# Swaps in a minibinder against cyclic pyranopterin monophosphate synthase

A phenylalanine, the only aromatic residue in the site, sits on a strand of the target, cyclic pyranopterin monophosphate synthase from Treponema phagedenis. Beside that strand lies a partly hydrophobic helix flanked by lysines. All structures and changes in binding described here came from computation, not measurement.

Target sequence: MNTLTHFDERGNARMVDISNKSVTKRKAVACGKITMNNNVFEKIKNKEIEKGDVLTVAQVAGIMAAKKTSDLIPMTHPINTEKLALSFELDETEHSVIAVCEAEIYAKTGIEIEVITGVSIALITIYDMVKALDRSMVISDIKLVHKSGGKSGEYNRT

Starting minibinder, 64 residues: MIQTIEHEIDENGDDILYIMDDDGEEKKFKLDPKGLAELYKYLKEEEGMSEEVVDEIIRELKSI

Predicted starting complex, target first:
Amino acid sequence: MNTLTHFDERGNARMVDISNKSVTKRKAVACGKITMNNNVFEKIKNKEIEKGDVLTVAQVAGIMAAKKTSDLIPMTHPINTEKLALSFELDETEHSVIAVCEAEIYAKTGIEIEVITGVSIALITIYDMVKALDRSMVISDIKLVHKSGGKSGEYNRT
Amino acid sequence: MIQTIEHEIDENGDDILYIMDDDGEEKKFKLDPKGLAELYKYLKEEEGMSEEVVDEIIRELKSI
């Protein structure tokens, strides 16, 4: 099913009609990364940033943003997630922090945009908290990794 | 090092926050007044966050 769903037959923007969809268990996973200089990376890894654990602040920010996605992204449905997790992985070679956001819900609509939003805001929060140390940081590779539980079936990024 | 924060709604409809480290150690906080006070102390004392930052985090979590 490869049609645009946020546009009607006349090309006008719309929310996707879900009135006839069943409630199913739905899962989505997104990831992204922020790449920085070695000095900032080491400080984050060793928890040496003076405002406390930057990653913890970013995780809370990402979780809350994912829950508020319908306030931020027009045409998304309000949803109430059952489980929402945000984790980080450190890439020593690239000096990157990799964010992963995963959510599960019993709902009539998917949660792909919610997990992408969560990753995005978590990475922006890292940038904001340490930008005085590295203005050249790059947020990149924000993408959907996995989804399941909708009529379009399972998606896994290869 | 991987650190995960997870929000979940338990069987009673209560909001639970889990904080997990890469060694598998898990801390659990119910997001009611008592649990939020425990989370406040954890973030300020063990994670070393400023009072201003912790106040904002707790205020955000209260909106769940």

In the starting model, the binder's first strand paired with the target's strand, from E82 to F88. The binder's second helix lay against target V57, V60 and M64.

## Mutant 1: I5D, G48D, E60D, S63N

Together, I5D, G48D, E60D and S63N were predicted to weaken binding greatly, and the mutant could not be placed reliably. Binder I5, in the first strand, had nestled against target T56, Q59 and I63, a poor setting for a charged aspartate. Shortening binder E60 may also have broken its salt bridge to target K68. G48 and S63 had only grazed the target.

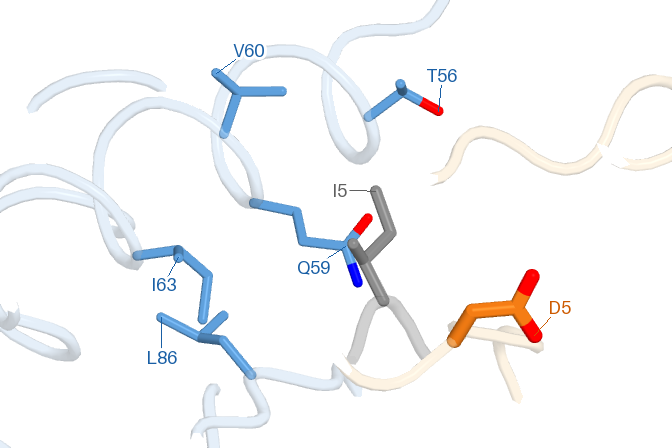
I5D near target T56, Q59, V60, I63 and L86, with the old side chain gray, the new one orange and target residues blue. Here and below, any dashes link polar atoms that lie close in one sampled model; the text goes by what most predictions agree on, which may be fewer bonds.

## Mutant 2: E6K

E6K was predicted to leave binding about the same and was not kept. Glutamate and lysine both rested on target A85, suggesting that charge mattered little at this strand position.

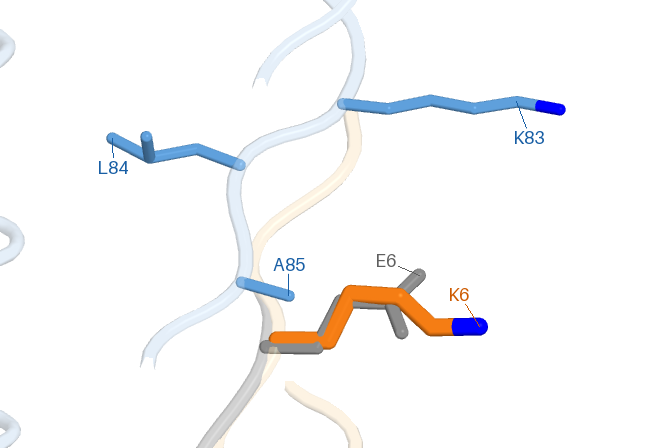
E6K beside target K83, L84 and A85.

## Mutant 3: M49F

With M49F, the design was expected to be a stronger binder, and it became the best design so far. In the loop between the binder's helices, methionine had touched target D53, T56 and V57, while the ring kept D53 and T56. Elsewhere, binder M1 reached target L90 and I2 left target E89. These shifts did not clearly explain the gain.

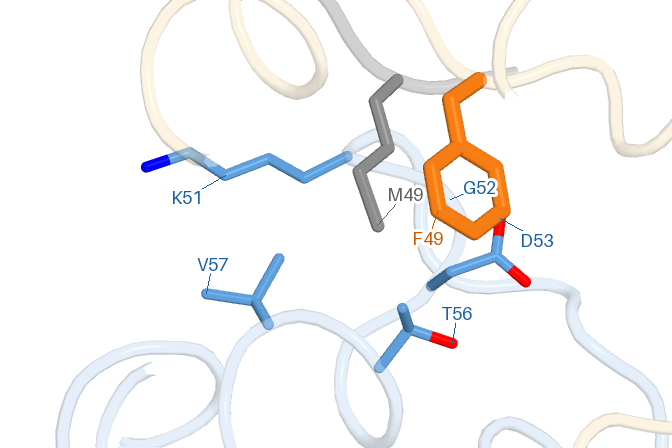
M49F near target K51, G52, D53, T56 and V57.

## Mutant 4: Q3V, F49I, I57L, S63Q

Q3V, F49I, I57L and S63Q were predicted to strengthen binding, and all were carried forward. Valine, which suits strands, preserved position 3's backbone-mediated hydrogen bonds with target Q59 and F88. Binder I49 kept the ring's contacts. In the second helix, L57 settled onto target V57 and V60, which isoleucine had only brushed in the preceding model, and the longer Q63 hydrogen-bonded to target K68. No single swap could be credited.

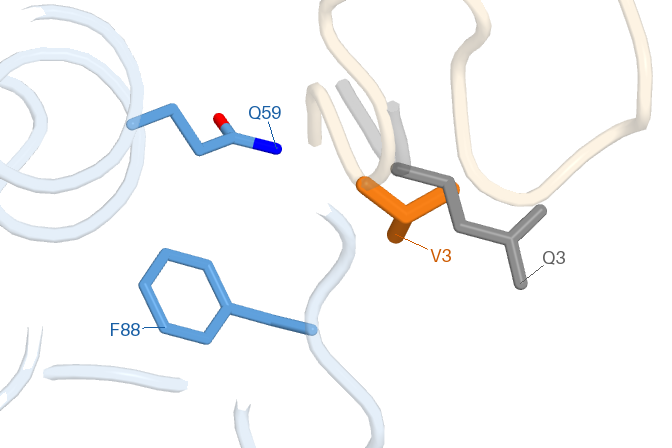
Q3V beside target Q59 and F88.

## Mutant 5: M1Q, E8S, S50T, Q63I

The mutant carrying M1Q, E8S, S50T and Q63I was predicted to bind worse and was dropped. The binder's first residue moved from target K45 and L90 to K47, and S8 largely lost touch with target K83. Binder I63 met target M64 but could not hydrogen-bond to K68. Position 50 stayed peripheral. Any of the losses could have contributed.

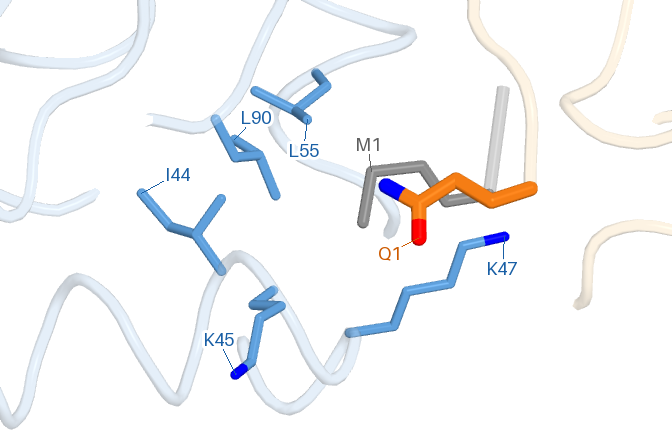
M1Q near target I44, K45, K47, L55 and L90.

## Mutant 6: I5F

I5F alone was predicted to weaken binding sharply and was rejected. No dependable model of the complex emerged. Isoleucine had fitted against target Q59 and I63 while its backbone paired with target L86. The ring was probably too bulky, so hydrophobicity alone seemed insufficient here.

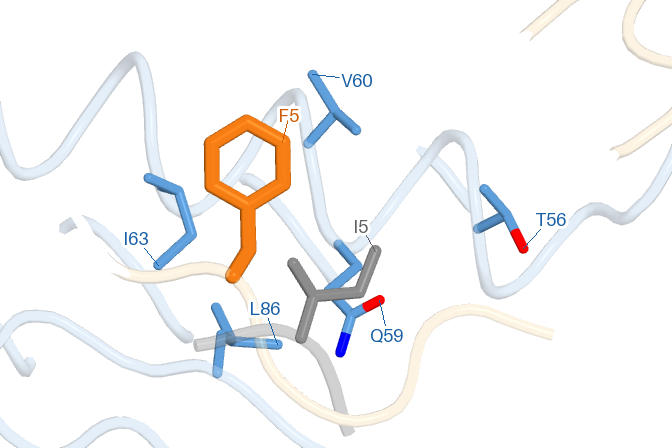
I5F among target T56, Q59, V60, I63 and L86.

## Mutant 7: I5V, E8Y, I9A, E52D

A much weaker binder was expected from I5V, E8Y, I9A and E52D, which were discarded. The binding mode was uncertain. Valine may have underfilled the space by target Q59 and I63, consistent with a close fit for isoleucine. However, the swaps at 8 and 9 also altered the strand where it met target K83 and E82.

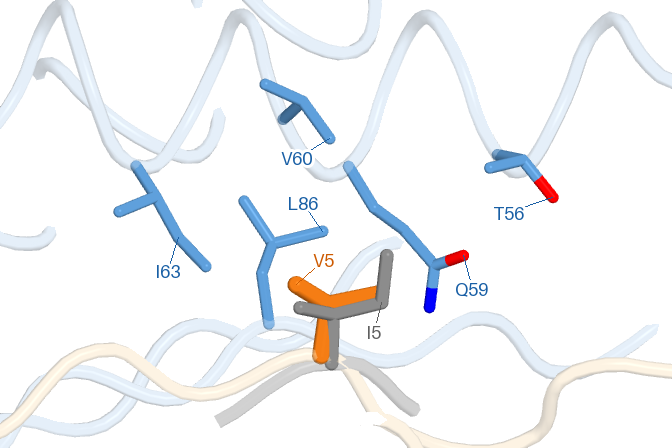
I5V among target T56, Q59, V60, I63 and L86.

## Mutant 8: I2Y, H7D, E47T, Q63W

After I2Y, H7D, E47T and Q63W, the design was predicted to bind far worse, with no trustworthy placement, and was set aside. Binder H7 had leaned on and hydrogen-bonded to target K67, E47 had formed a salt bridge with target K47, and Q63 had bonded to target K68. Disturbing these lysine partners together was plausibly costly.

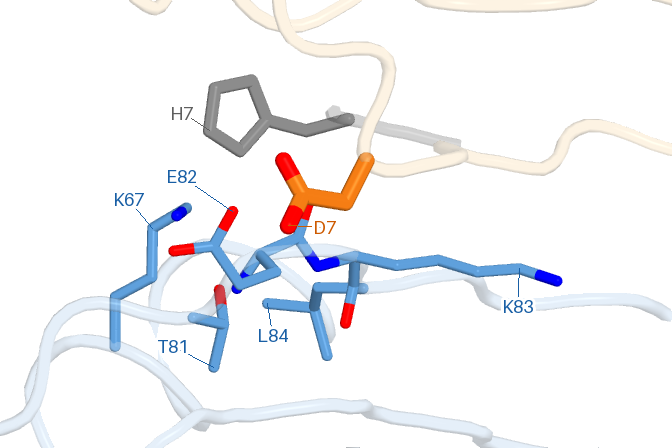
H7D, laid onto the earlier design's pose, near target K67, T81, E82, K83 and L84.

## Mutant 9: T4E, E6K, E25V, E47W

T4E, E6K, E25V and E47W were predicted to weaken binding substantially and were not adopted. In the binder's first helix, tryptophan gave up the salt bridge to target K47. Position 4 traded its hydrogen bond with target S87 for contact with A85, and position 6 lost target K83. Position 25 stayed off the interface. Since E6K alone had appeared neutral, the lost polar links seemed likelier causes.

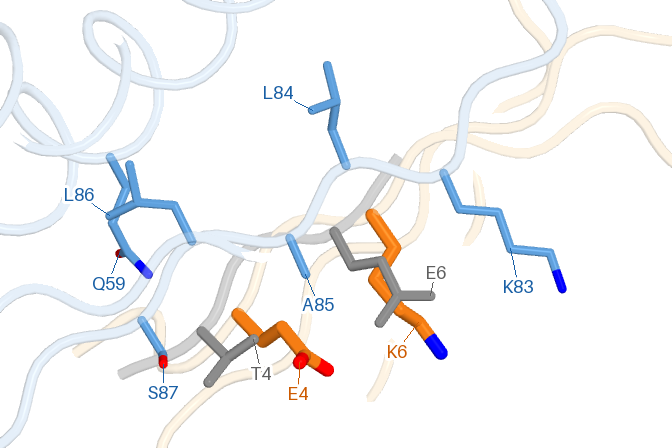
T4E and E6K beside target Q59 and the strand from K83 to S87.

## Mutant 10: V53W

V53W was expected to make a far weaker binder and was abandoned. Near the start of the binder's second helix, valine had touched target K51, and tryptophan also reached target G52, V57 and M129. Binder S50 gained a hydrogen bond to the target K51 backbone, but M1 lost target K45 and T4 its bond to target S87. The large ring may have nudged the whole binder out of position.

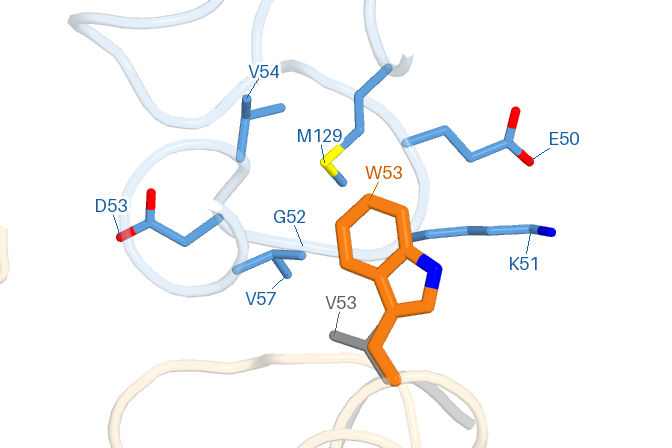
V53W near target E50 to V54, V57 and M129.

## Mutant 11: T4E, E6M, V53T, E60Q

Combining T4E, E6M, V53T and E60Q was predicted to strengthen binding, making this the best design so far. Threonine, about valine's size, added a hydroxyl at 53 and hydrogen-bonded to the target K51 backbone, while binder S50 came to rest on that lysine. Binder E4 lay over target A85 and S87, and M6 over A85. Position 60 remained marginal. The shares were unresolved, but T4E, also in mutant 9, was evidently tolerable here.

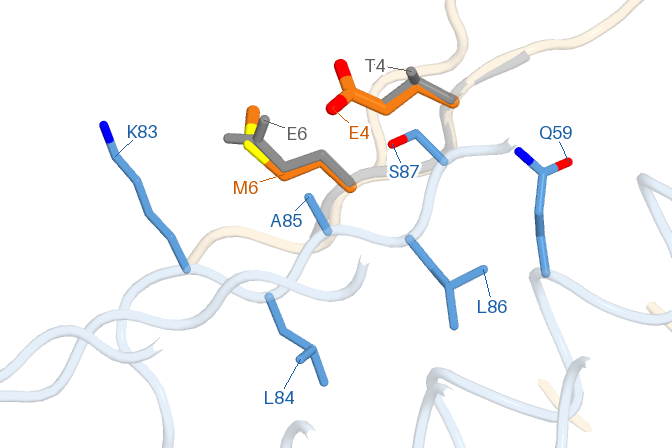
T4E and E6M beside target Q59 and the strand from K83 to S87.

## Mutant 12: E4L, M6I, E8I, E47D

With E4L, M6I, E8I and E47D, the design was predicted to bind much worse and was not retained. Its position on the target was unresolved. The strand swaps put branched hydrophobic residues along target K83 to S87, while the shorter aspartate may have fallen short of target K47 despite keeping its charge.

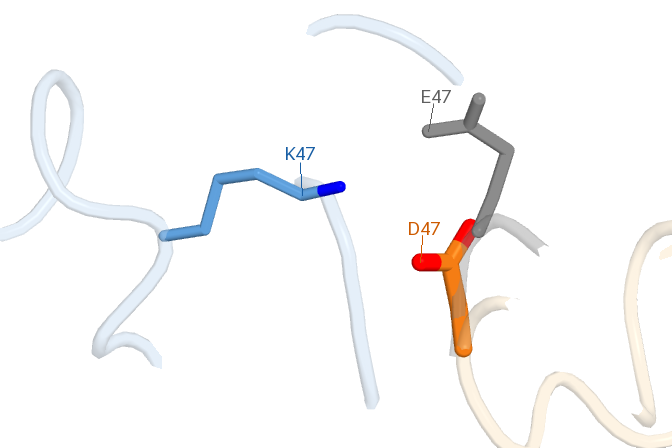
E47D, laid onto the earlier design's pose, beside target K47.

## Mutant 13: M1L, E4A, I9F, E47K

M1L, E4A, I9F and E47K were predicted to weaken binding severely and were rejected. The binder's new lysine faced the like-charged target K47, although it formed a salt bridge with target D53. Binder residue 1 moved from target L55 and L90 to Q59, and A4 lost target S87. Backbone pairing vanished between binder V3 and target F88, and between position 9 and target E82. The strand appeared to have frayed at both ends.

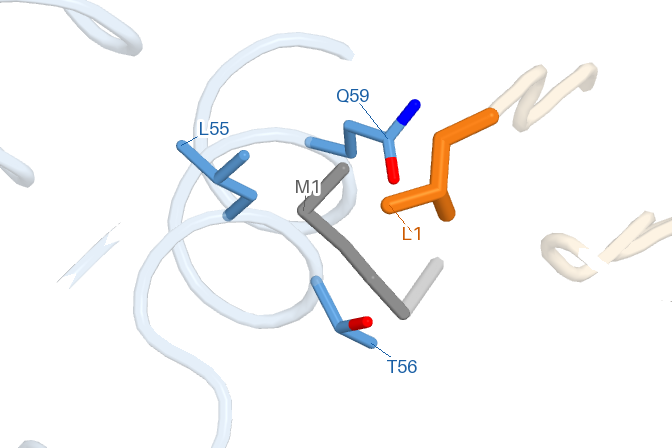
M1L near target L55, T56 and Q59, with the old binder laid onto the new pose.

## Mutant 14: E4D, E8P, E52P, Q60K

The swaps E4D, E8P, E52P and Q60K were expected to give a much weaker binder and were dropped. No convincing complex was obtained. Proline lacks a backbone amide hydrogen and may have distorted the binder's strand at 8 or its helix at 52. Aspartate also suits strands poorly, and binder K60 would have brought positive charge near target K68.

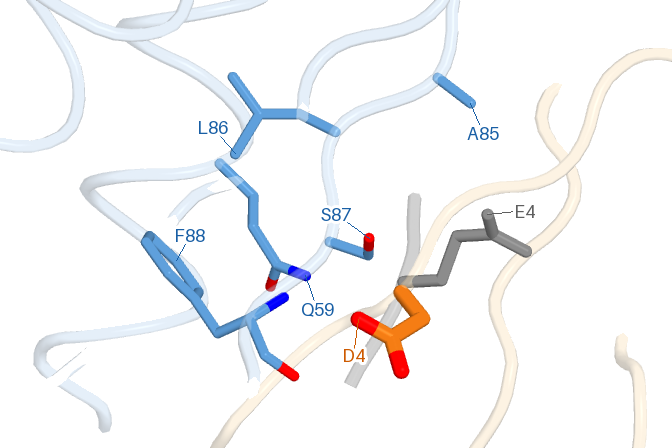
E4D, laid onto the earlier design's pose, near target Q59 and A85 to F88.

## Mutant 15: I2N

I2N was predicted to bind worse, so isoleucine stayed. It had rested on target T56, whereas asparagine lay against target E89. Binder M1 also lost target L90, suggesting that a hydrophobic residue at 2 helped seat the N-terminus.

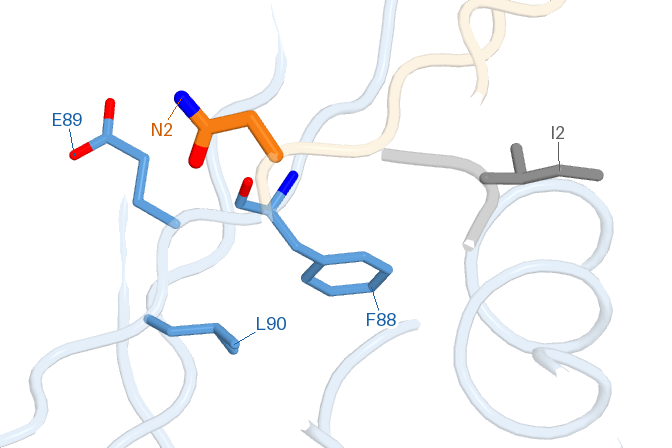
I2N near target F88, E89 and L90, with the old binder laid onto the new pose.

## Mutant 16: D22S

Binding was predicted to change little with D22S, which was not kept. Neither residue in this binder loop made lasting contact with the target. The model did lose the backbone-mediated hydrogen bonds from binder E47 to target K47 and from T53 to target K51, so these may not have been essential.

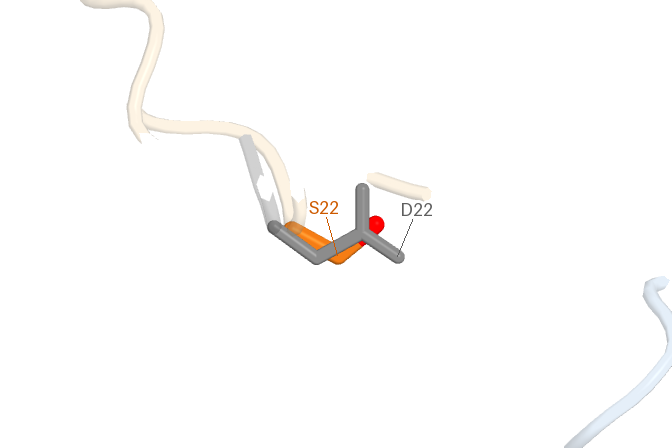
D22S, with no target residue close enough to be drawn.

## Mutant 17: V3L, E52D, L57A, Q60E

Jointly, V3L, E52D, L57A and Q60E were predicted to weaken binding greatly and were discarded. The mutant could not be positioned with confidence. Alanine probably removed binder L57's hydrophobic cover over target V57 and V60, and leucine at 3 may have unsettled the pairing with target F88. Positions 52 and 60 had made only glancing contact.

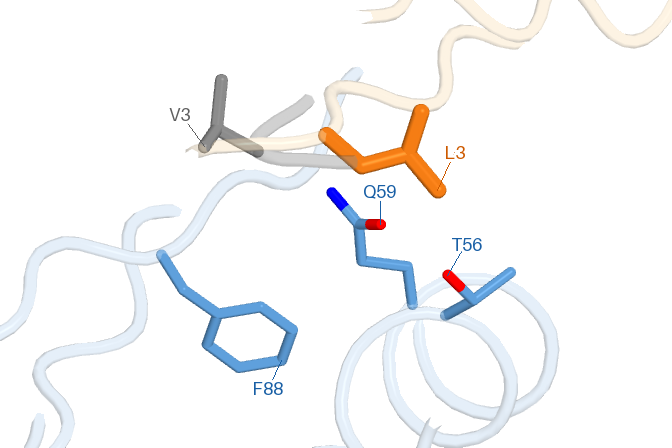
V3L near target T56, Q59 and F88.

## Mutant 18: M1W, H7F, T53N, L57K

The design with M1W, H7F, T53N and L57K was predicted to bind far worse and was set aside, its placement uncertain. Phenylalanine could not reproduce binder H7's hydrogen bond to target K67, and lysine at 57 would have put a charge against target V57 and V60. The larger residues at 1 and 53 may also have fitted poorly.

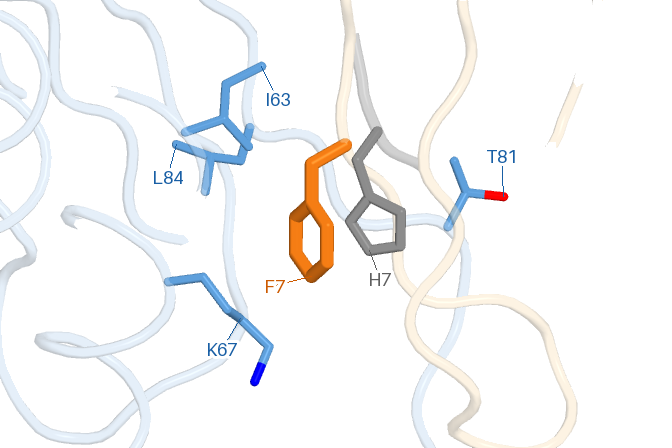
H7F near target I63, K67, T81 and L84.

## The best design overall

Mutant 11 was the best overall and was predicted to bind far better than the start, with a confidently modelled interface. It carried Q3V, T4E, E6M, M49I, V53T, I57L, E60Q and S63Q.

Final sequence: MIVEIMHEIDENGDDILYIMDDDGEEKKFKLDPKGLAELYKYLKEEEGISEETVDELIRQLKQI

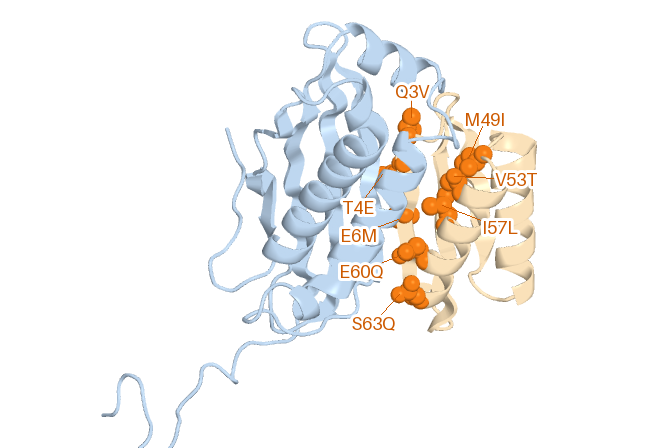
The final complex, with the target pale blue, the binder pale orange and side chains that differ from the start as orange spheres.

## What this target wants from a binder

The predictions favored a strand whose positions 3, 5, 7 and 9 paired with target F88, L86, L84 and E82. Isoleucine was preferred at 5, against target Q59 and I63, and at 2, near target T56. Position 6 accepted varied side chains.

On evidence mostly from combined swaps, they also favored hydrophobic residues at binder 49 and 57, over target T56, V57 and V60, and a compact residue at 53. The target's lysines suited polar partners: binder H7 for K67, E47 for K47 and Q63 for K68.

The clearest things to avoid in these models were aromatic bulk at 5 or 53 and asparagine at 2. More tentatively, the predictions disfavored proline within the strand or helix, a small or charged residue at 57, and replacing H7 or E47.